# Shaping a nanobody against a four helix bundle protein

The target is a four helix bundle protein from Bacteria candidate phyla.

Target sequence: MLIKDFTDILAWQKAQSLAVSVITMLGKNDDITLKYEIIKAALSVPSAIAAGFERRSQGEFKEFLYLAKAKASEVRTLLLVAKDIQEIDQSTCDDLMSQVEDVSKLTYGFIKTFIDKDKKKKTTEAVA

Starting nanobody, numbered sequentially along the chain: EVQLVESGGGLVQAGGSLRLSCVASGITLKDNILAWYRQPPGNERDWVATIFKKDTEYADSVKGRFTVSRDNAKNTLYLQMNSLEPEDTATYYCWDSDDDIWGQGTLVTVSS

In silico complex, binder last:
């Protein structure tokens, strides 16, 4: 798999869109107690994917992708708190939660595209 | 039982086209992340394409030539392969994310 830039990764693109949606939908509302915590967590998702892309191995990249999934779960948690204290409405929460779920699924799917090529290359070369 | 079955492989001349199918049984493909991989003879399995809802993603080596799609009513994943090259010769596998399962593969041979 040849990826020239992390901006080509679908999981990253959707994580970036989630962060933009969070800032756009919540950023001007001063009545949201957890506004900056939600924004920080949302920005952490695409940031973790980008940081993982810069690692030296697919194993390290996978670790950062799992971190990105964890940060997506943090966004989900914070959104549910904000809804439960009635600072965001159900429609806003549902929209952002749907985006969080998409990002989590795509990040996991991207993890699964990795095969341990270092181990397979050594085995394949020995057999061939 | 959960099963993925690939079909549609065969021998084709360079520049030709094939359409691969992957039929699922025992699972519903609706919201799953689905992918095609290929394993050239004597080589490691490489990622080819992924589909999730309306979004698709392709390996650079196949962009513009291959199209992944699905038909949820038939519980089937497709790979349309155009402008085939000898380097596309491989066993093609489909993969489903929810059960992390693979099909048995279908062989594509592209002759010059």
């Amino acid at each position: 798999m040849l990826i020239k830039d992390f901006t080509d990764i679908l999981a990253w693109q959707k994580a970036q869109s989630l962060a933009v949606s969070v800032i756009t939908m919540l950023g001007k509302n001063d009545d949201i107690t957890l506004k900056y915590e939600i924004i920080k967590a949302a920005l952490s998702v695409p940031s973790a994917i980008a940081a993982g892309f810069e690692r030296r191995s697919q194993g390290e990249f996978k670790e950062f992708l799992y971190l990105a999934k964890a940060k997506a779960s943090e966004v989900r948690t914070l959104l549910l708190v904000a809804k439960d204290i009635q600072e965001i409405d159900q429609s806003t929460c549902d929209d952002l939660m749907s985006q969080v779920e998409d990002v989590s699924k795509l990040t996991y799917g991207f993890i699964k595209t990795f095969i341990d090529k270092d181990k397979k290359k050594k085995t394949t070369e020995a057999v061939a | 039982e959960v099963q993925l079955v690939e079909s549609g492989g065969g021998l084709v001349q360079a520049g030709g086209s094939l359409r691969l199918s992957c039929v699922a049984s025992g699972i519903t493909l609706k919201d799953n992340i689905l992918a095609w991989y290929r394993q050239p003879p004597g080589n490691e399995r490489d990622w080819v394409a992924t589909i999730f809802k309306k979004d698709t993603e392709y390996a650079d080596s196949v962009k513009g030539r291959f199209t992944v799609s699905r038909d949820n009513a038939k519980n089937t994943l497709y790979l349309q392969m155009n402008s085939l090259e000898p380097e596309d010769t491989a066993t093609y596998y489909c993969w489903d994310s929810d059960d992390d399962i693979w099909g048995q593969g279908t062989l594509v041979t592209v002759s010059s």

All structures and binding outcomes here are computed predictions, not experimental measurements.

## Step 1. p.Lys53His

The p.Lys53His variant's engagement with the target likely fades. In the binder's CDR2 loop, a long, positively charged side chain becomes a shorter, mostly neutral ring. Neither design has a reliable placement on the target, so contacts cannot explain the loss.

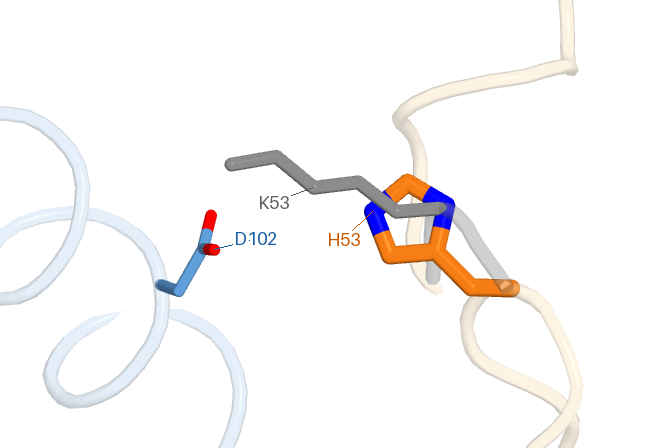
The p.Lys53His site with target Asp102, showing the old side chain in gray, the new in orange and the target in blue. These views use one predicted model apiece and draw its polar contacts as dashes; some don't hold up in repeat predictions, and the text doesn't count them.

## Step 2. p.Asp55Glu

For the p.Asp55Glu variant, the predicted strength of binding shrinks. This CDR2 mutation keeps the negative charge and adds one methylene. Length may therefore matter, though both binding geometries are uncertain.

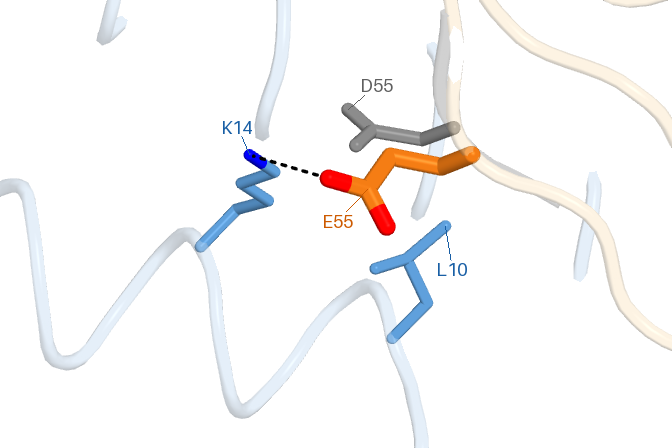
The p.Asp55Glu site with target Leu10 and Lys14.

## Step 3. p.Phe52Gly

Relative to the incumbent, still the starting design, p.Phe52Gly makes the nanobody a poorer predicted binder. CDR2 loses an aromatic ring and gains backbone freedom. Either could be costly, but neither model is dependable enough to say which.

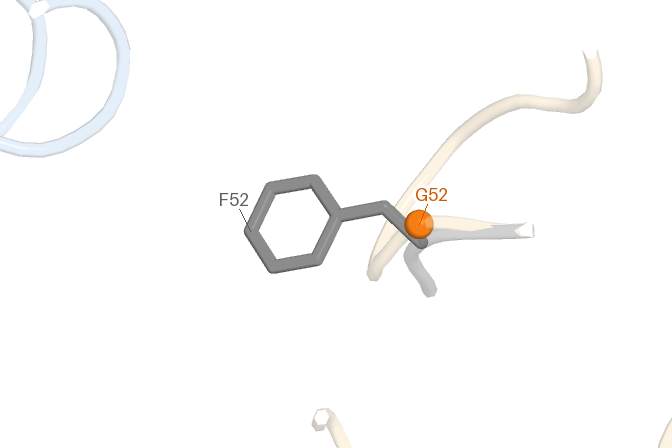
The p.Phe52Gly site, with the old binder superimposed on the new pose and no target residue near enough to draw.

## Step 4. p.Asp31Gly

With p.Asp31Gly, engagement with the target likely intensifies. The binder now settles into a defined position, where the backbone of Gly31 in CDR1 hydrogen-bonds to target Lys105. Glycine may allow a loop shape that aspartate disfavors. This variant becomes the incumbent.

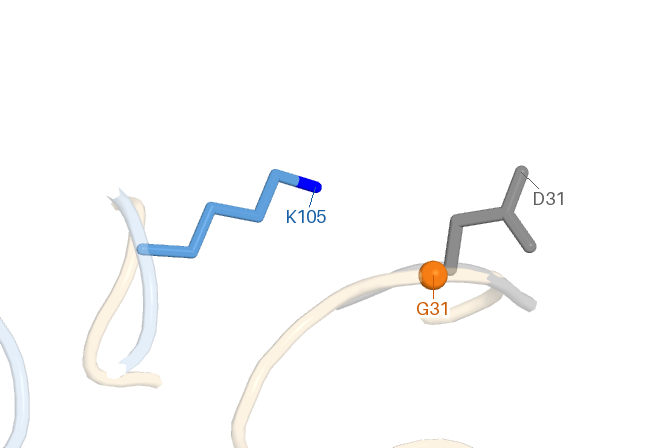
The p.Asp31Gly site with target Lys105.

## Step 5. p.Glu57Asp

For the p.Glu57Asp variant, the computed strength of binding shrinks sharply. Glu57 in CDR2 rests against target Leu10, whereas the aspartate variant has no clear docking position. Since the charge is unchanged, the shorter reach is a plausible cause.

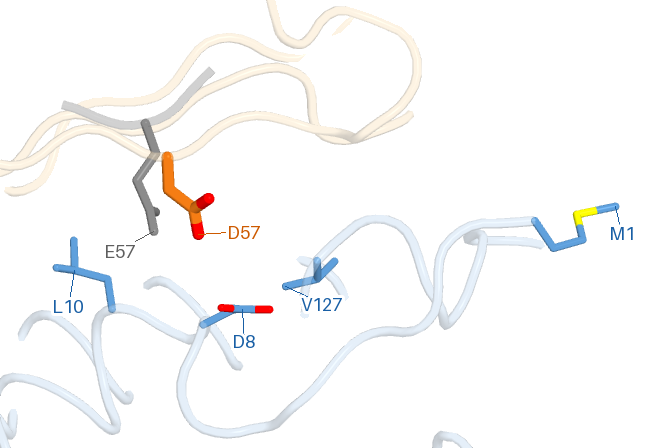
The p.Glu57Asp site with target Met1, Asp8, Leu10 and Val127.

## Step 6. p.Phe52Asn

Relative to the incumbent, p.Phe52Asn is predicted to make a far poorer binder. The Phe52 ring lies against target Asp102 and Leu106, and with asparagine the complex becomes ill defined. A small polar amide probably cannot replace the broad nonpolar face that covers this stretch of helix.

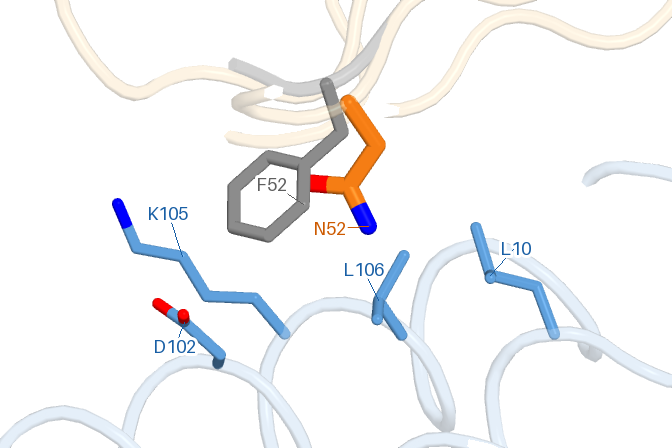
The p.Phe52Asn variant overlaid on the earlier pose, with target Leu10, Asp102, Lys105 and Leu106.

## Step 7. p.Asp98Phe

The p.Asp98Phe variant's engagement likely fades a great deal. Asp98 in CDR3 sits against target Lys105 and forms a salt bridge with it. Phenylalanine offers no countercharge, which may be why the binder's placement becomes uncertain.

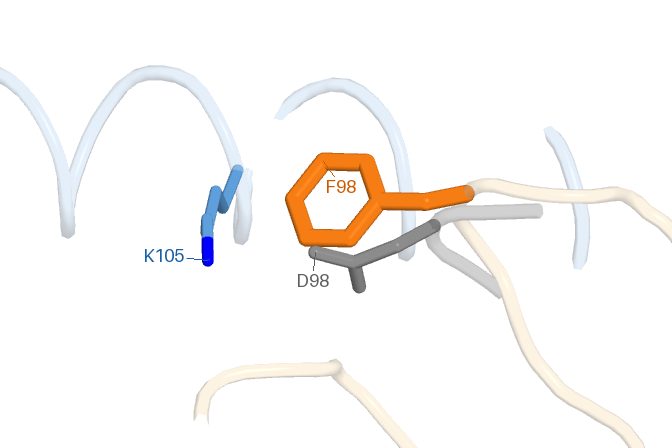
The p.Asp98Phe variant overlaid on the earlier pose, with target Lys105.

## Step 8. p.Asp55Tyr

For the p.Asp55Tyr variant, the modelled strength of binding falls steeply. Binder Asp55 touches target Leu10 and makes a salt bridge with target Lys14. Tyrosine removes the charge and adds bulk, and either change could account for the loss of a well-defined complex.

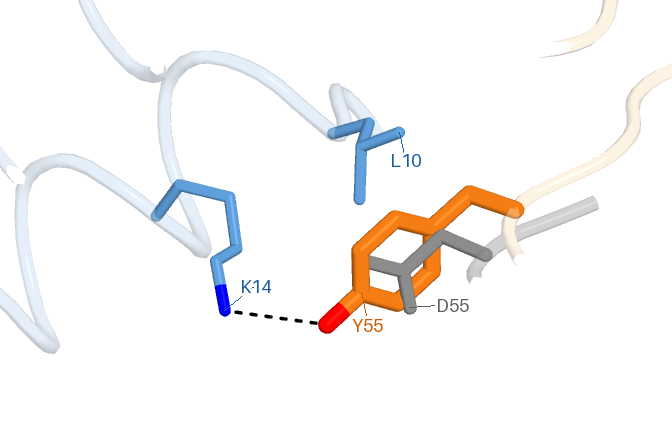
The p.Asp55Tyr site with target Leu10 and Lys14.

## Step 9. p.Ser97Gln

Relative to the incumbent, p.Ser97Gln makes the nanobody a far better predicted binder. Ser97 in CDR3 only grazes target Tyr108 and Gly109, while the longer glutamine hydrogen-bonds to the backbone of target Lys105. The binder shifts, giving up the bond from Gly31 to target Lys105 and a contact between framework Trp47 and target Phe114. The new anchor and seating apparently outweigh those losses. Gln97 joins Gly31 in the incumbent.

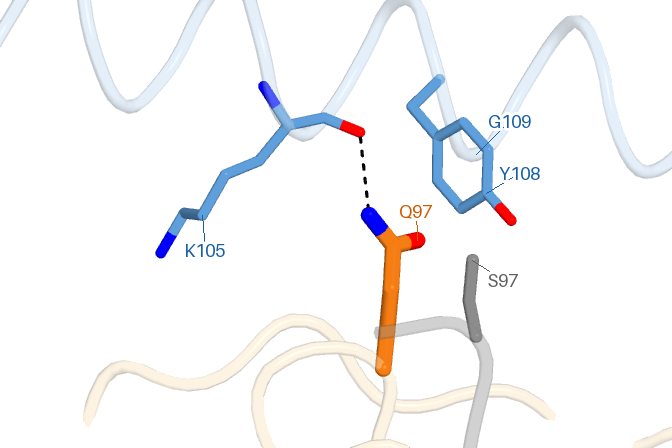
The p.Ser97Gln site with target Lys105, Tyr108 and Gly109.

## Step 10. p.Gln97Tyr

The p.Gln97Tyr variant's engagement likely fades severely. The amide that bonds to the backbone of target Lys105 is gone, and no trustworthy arrangement emerges. A rigid phenol presumably cannot present its polar group where the slender, flexible glutamine does.

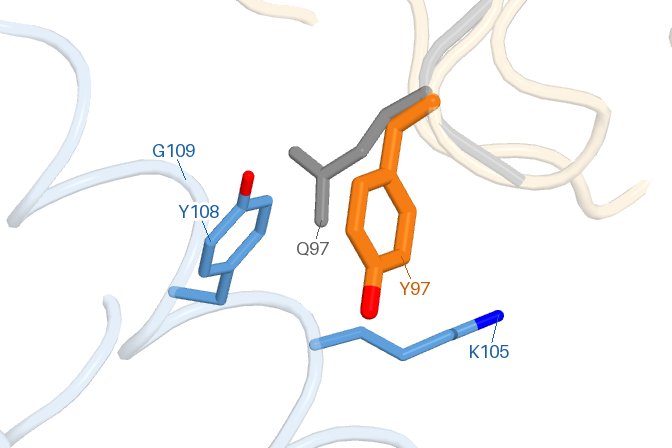
The p.Gln97Tyr variant overlaid on the earlier pose, with target Lys105, Tyr108 and Gly109.

## Step 11. p.Asp55Asn

For the p.Asp55Asn variant, the expected strength of binding shrinks greatly. Asparagine still touches target Leu10, but the salt bridge to target Lys14 becomes an ordinary hydrogen bond. With shape nearly unchanged, the loss points to charge. Taken with the glutamate and tyrosine results, it suggests that the site needs a side chain both short and acidic.

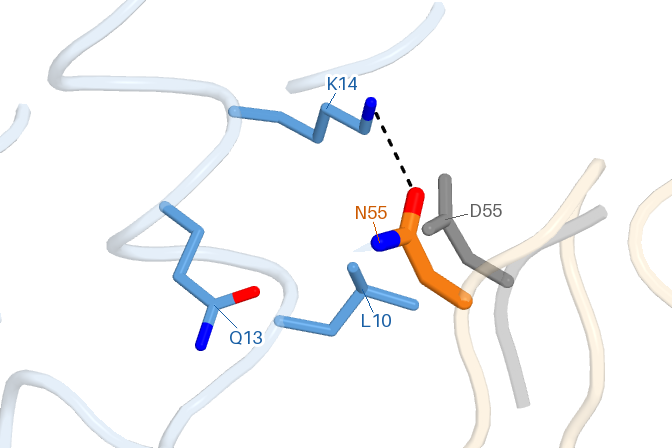
The p.Asp55Asn site with target Leu10, Gln13 and Lys14.

## Step 12. p.Phe52Tyr

Relative to the incumbent, p.Phe52Tyr yields a roughly equivalent predicted binder. The ring stays against target Asp102 and Leu106, adding a hydrogen bond to Asp102 and contact with Lys105. Elsewhere, binder Gln97 gains contact with target Tyr108, but framework Asp60 loses its hydrogen bond to the target's Leu2 backbone, and binder Asp98 its packing against Lys105. Gains and losses seem to cancel, and Phe52 stays.

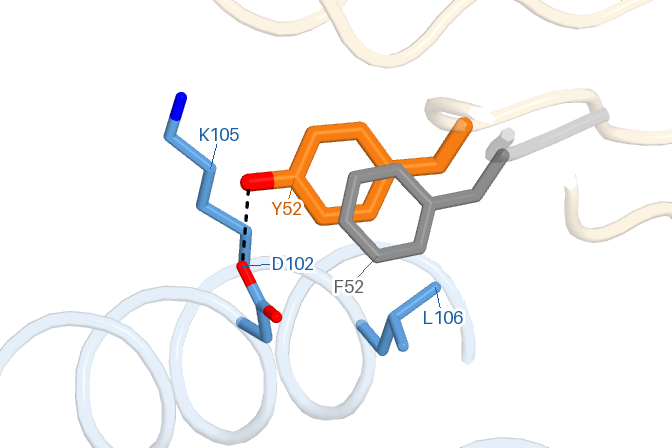
The p.Phe52Tyr site with target Asp102, Lys105 and Leu106.

## Step 13. p.Glu57Pro

With p.Glu57Pro, engagement likely fades sharply. In the incumbent, Glu57 both leans on target Leu10 and hydrogen-bonds to its backbone. Proline keeps the packing but has no polar side chain to make the bond. That loss probably matters, and proline may also strain the binder's backbone.

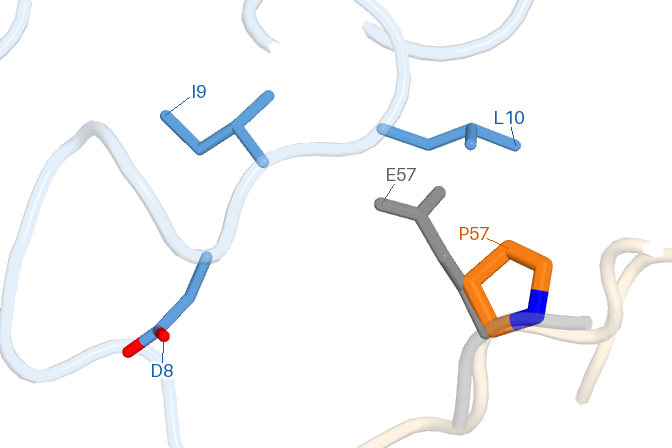
The p.Glu57Pro site with target Asp8, Ile9 and Leu10.

## Step 14. p.Trp95Phe

For the p.Trp95Phe variant, the predicted strength of binding drops heavily. Either ring at this CDR3 position meets target Lys112, though binder Asp60 loses its bond to the target's Leu2 backbone. The same bond disappears in step 12 at no net cost, so the contacts explain little. Tryptophan's larger surface may be what counts.

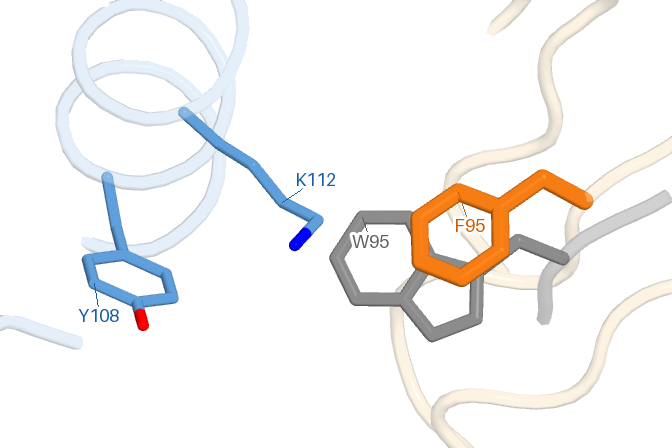
The p.Trp95Phe site with target Tyr108 and Lys112.

## Step 15. p.Phe52Val

Relative to the incumbent, p.Phe52Val is expected to make a much poorer binder. Without the ring over target Asp102 and Leu106, the binder cannot be placed reliably. Valine is nonpolar, so hydrophobicity alone seems insufficient. Of the four replacements, only tyrosine holds level, which implies a need for an aromatic face.

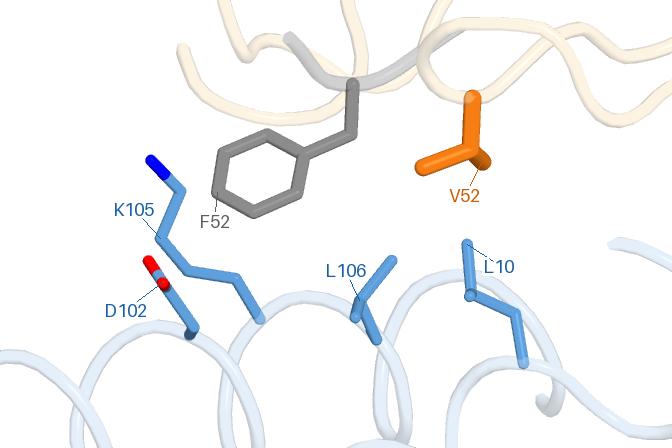
The p.Phe52Val site with target Leu10, Asp102, Lys105 and Leu106.

## Step 16. p.Glu57Asp

When p.Glu57Asp is made with Gln97 present, engagement likely fades. Glutamate's packing and backbone hydrogen bond at target Leu10 vanish, and aspartate finds no lasting partner. The penalty is milder than in step 5, but again suggests that the acid falls short.

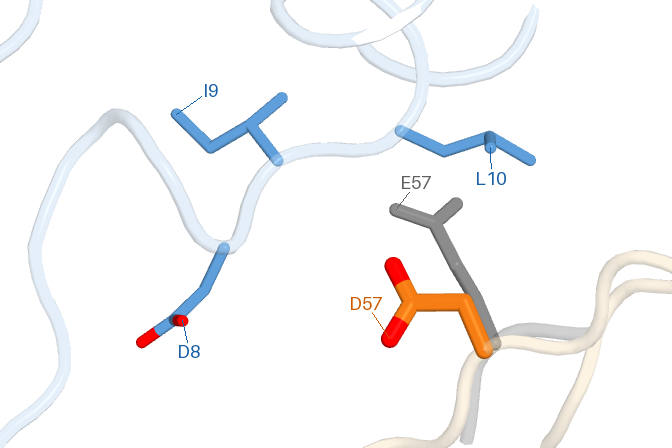
The p.Glu57Asp site with target Asp8, Ile9 and Leu10.

## Step 17. p.Asp98Tyr

For the p.Asp98Tyr variant, the computed strength of binding shrinks drastically. The charge that pairs with target Lys105 is removed, and the docking becomes doubtful, as with phenylalanine. A hydroxyl on the ring appears to be no substitute for a carboxylate.

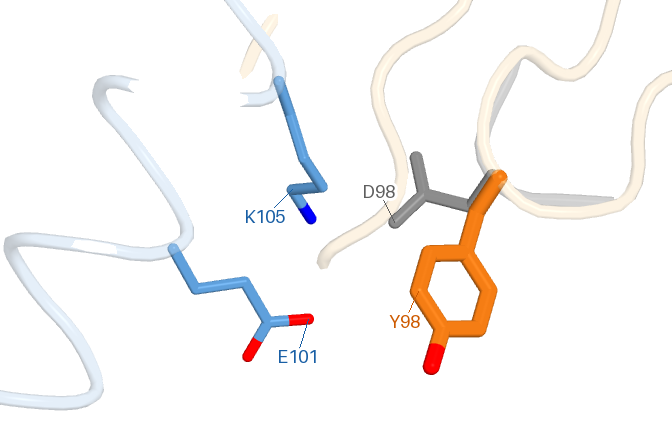
The p.Asp98Tyr variant overlaid on the earlier pose, with target Glu101 and Lys105.

## Step 18. p.Ile33Leu

Relative to the incumbent, p.Ile33Leu makes the nanobody a better predicted binder. Both isomers at this CDR1 position nestle against target Lys105 and Leu106, and the new contacts arise elsewhere. Framework Tyr37 hydrogen-bonds to the backbone of target Lys112, while binder Phe52 and Gln97 reach target Lys105 and Tyr108, respectively. Moving the branch one carbon outward may let the surfaces fit more closely. Leu33 is carried forward.

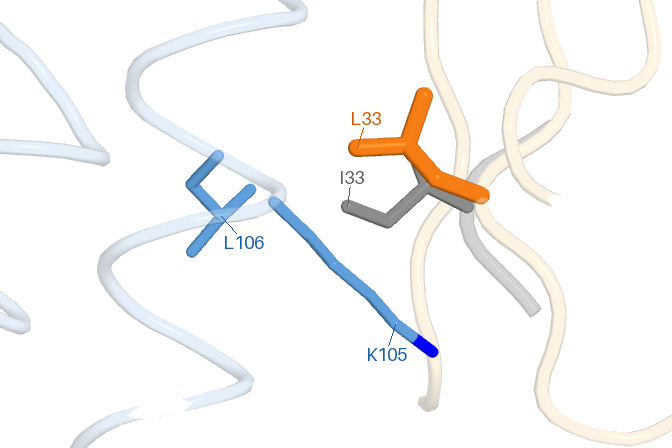
The p.Ile33Leu site with target Lys105 and Leu106.

## Step 19. p.Asp98Tyr

When p.Asp98Tyr is made with Leu33 present, engagement likely fades greatly. The binder docks differently, with Tyr98 against target Lys105 and Tyr108 and its backbone hydrogen-bonded to target Lys112. These contacts apparently cannot repay the loss of the salt bridge and the previous seating, and Asp98 stays.

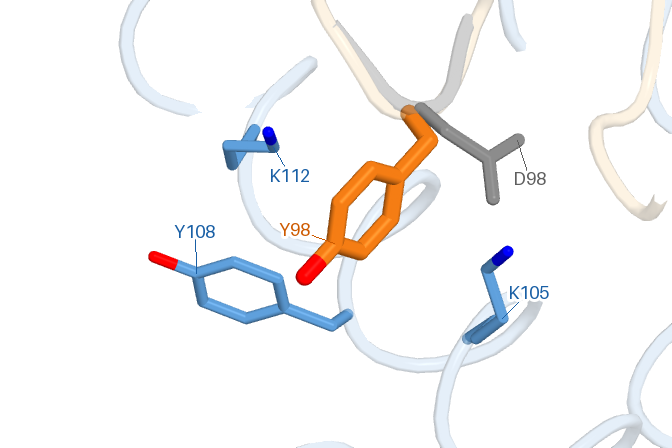
The p.Asp98Tyr site, with the old binder superimposed on the new pose, beside target Lys105, Tyr108 and Lys112.

## What the target wants from a binder

The best design overall comes from step 18. It combines p.Asp31Gly, p.Ile33Leu and p.Ser97Gln, and is predicted to bind far better than the start, through a confidently modelled interface.

Final sequence: EVQLVESGGGLVQAGGSLRLSCVASGITLKGNLLAWYRQPPGNERDWVATIFKKDTEYADSVKGRFTVSRDNAKNTLYLQMNSLEPEDTATYYCWDQDDDIWGQGTLVTVSS

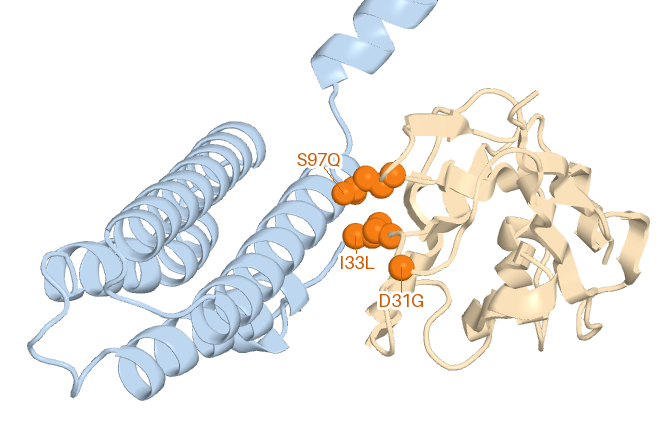
The final complex, with the target in pale blue, the binder in pale orange and the side chains that differ from the start as orange spheres.

The predictions favor a binder that covers the target's helical surface from Asp102 to Thr113 with well-fitted side chains. Position 33 does better with leucine than isoleucine, position 52 needs an aromatic ring, and position 95 prefers tryptophan, which meets target Tyr108 and Lys112. Glutamine suits position 97, where it finally bonds to the backbone of both Lys105 and Gly109 of the target. Glycine is favored over aspartate at 31, although its initial hydrogen bond does not last.

Around this center, the predictions favor acids of particular lengths: Asp55 for target Lys14, Asp98 for target Lys105, and Glu57 for the backbone of target Leu10. Binder Lys53 supplies the reverse pairing, a salt bridge to target Asp102. Framework residues extend the interface, though no mutation tests them: Tyr37 meets target Lys112, Glu44 meets Lys120, Trp47 meets Met1 and Thr113, and Asp60 meets Leu2.

The predictions disfavor removing the charge at binder position 55 or 98, putting aspartate or proline at 57, losing the ring at 52, shrinking the ring at 95, and placing tyrosine at 97. Even conservative exchanges deserve care, since a single methylene or a shifted branch changes the predicted binding.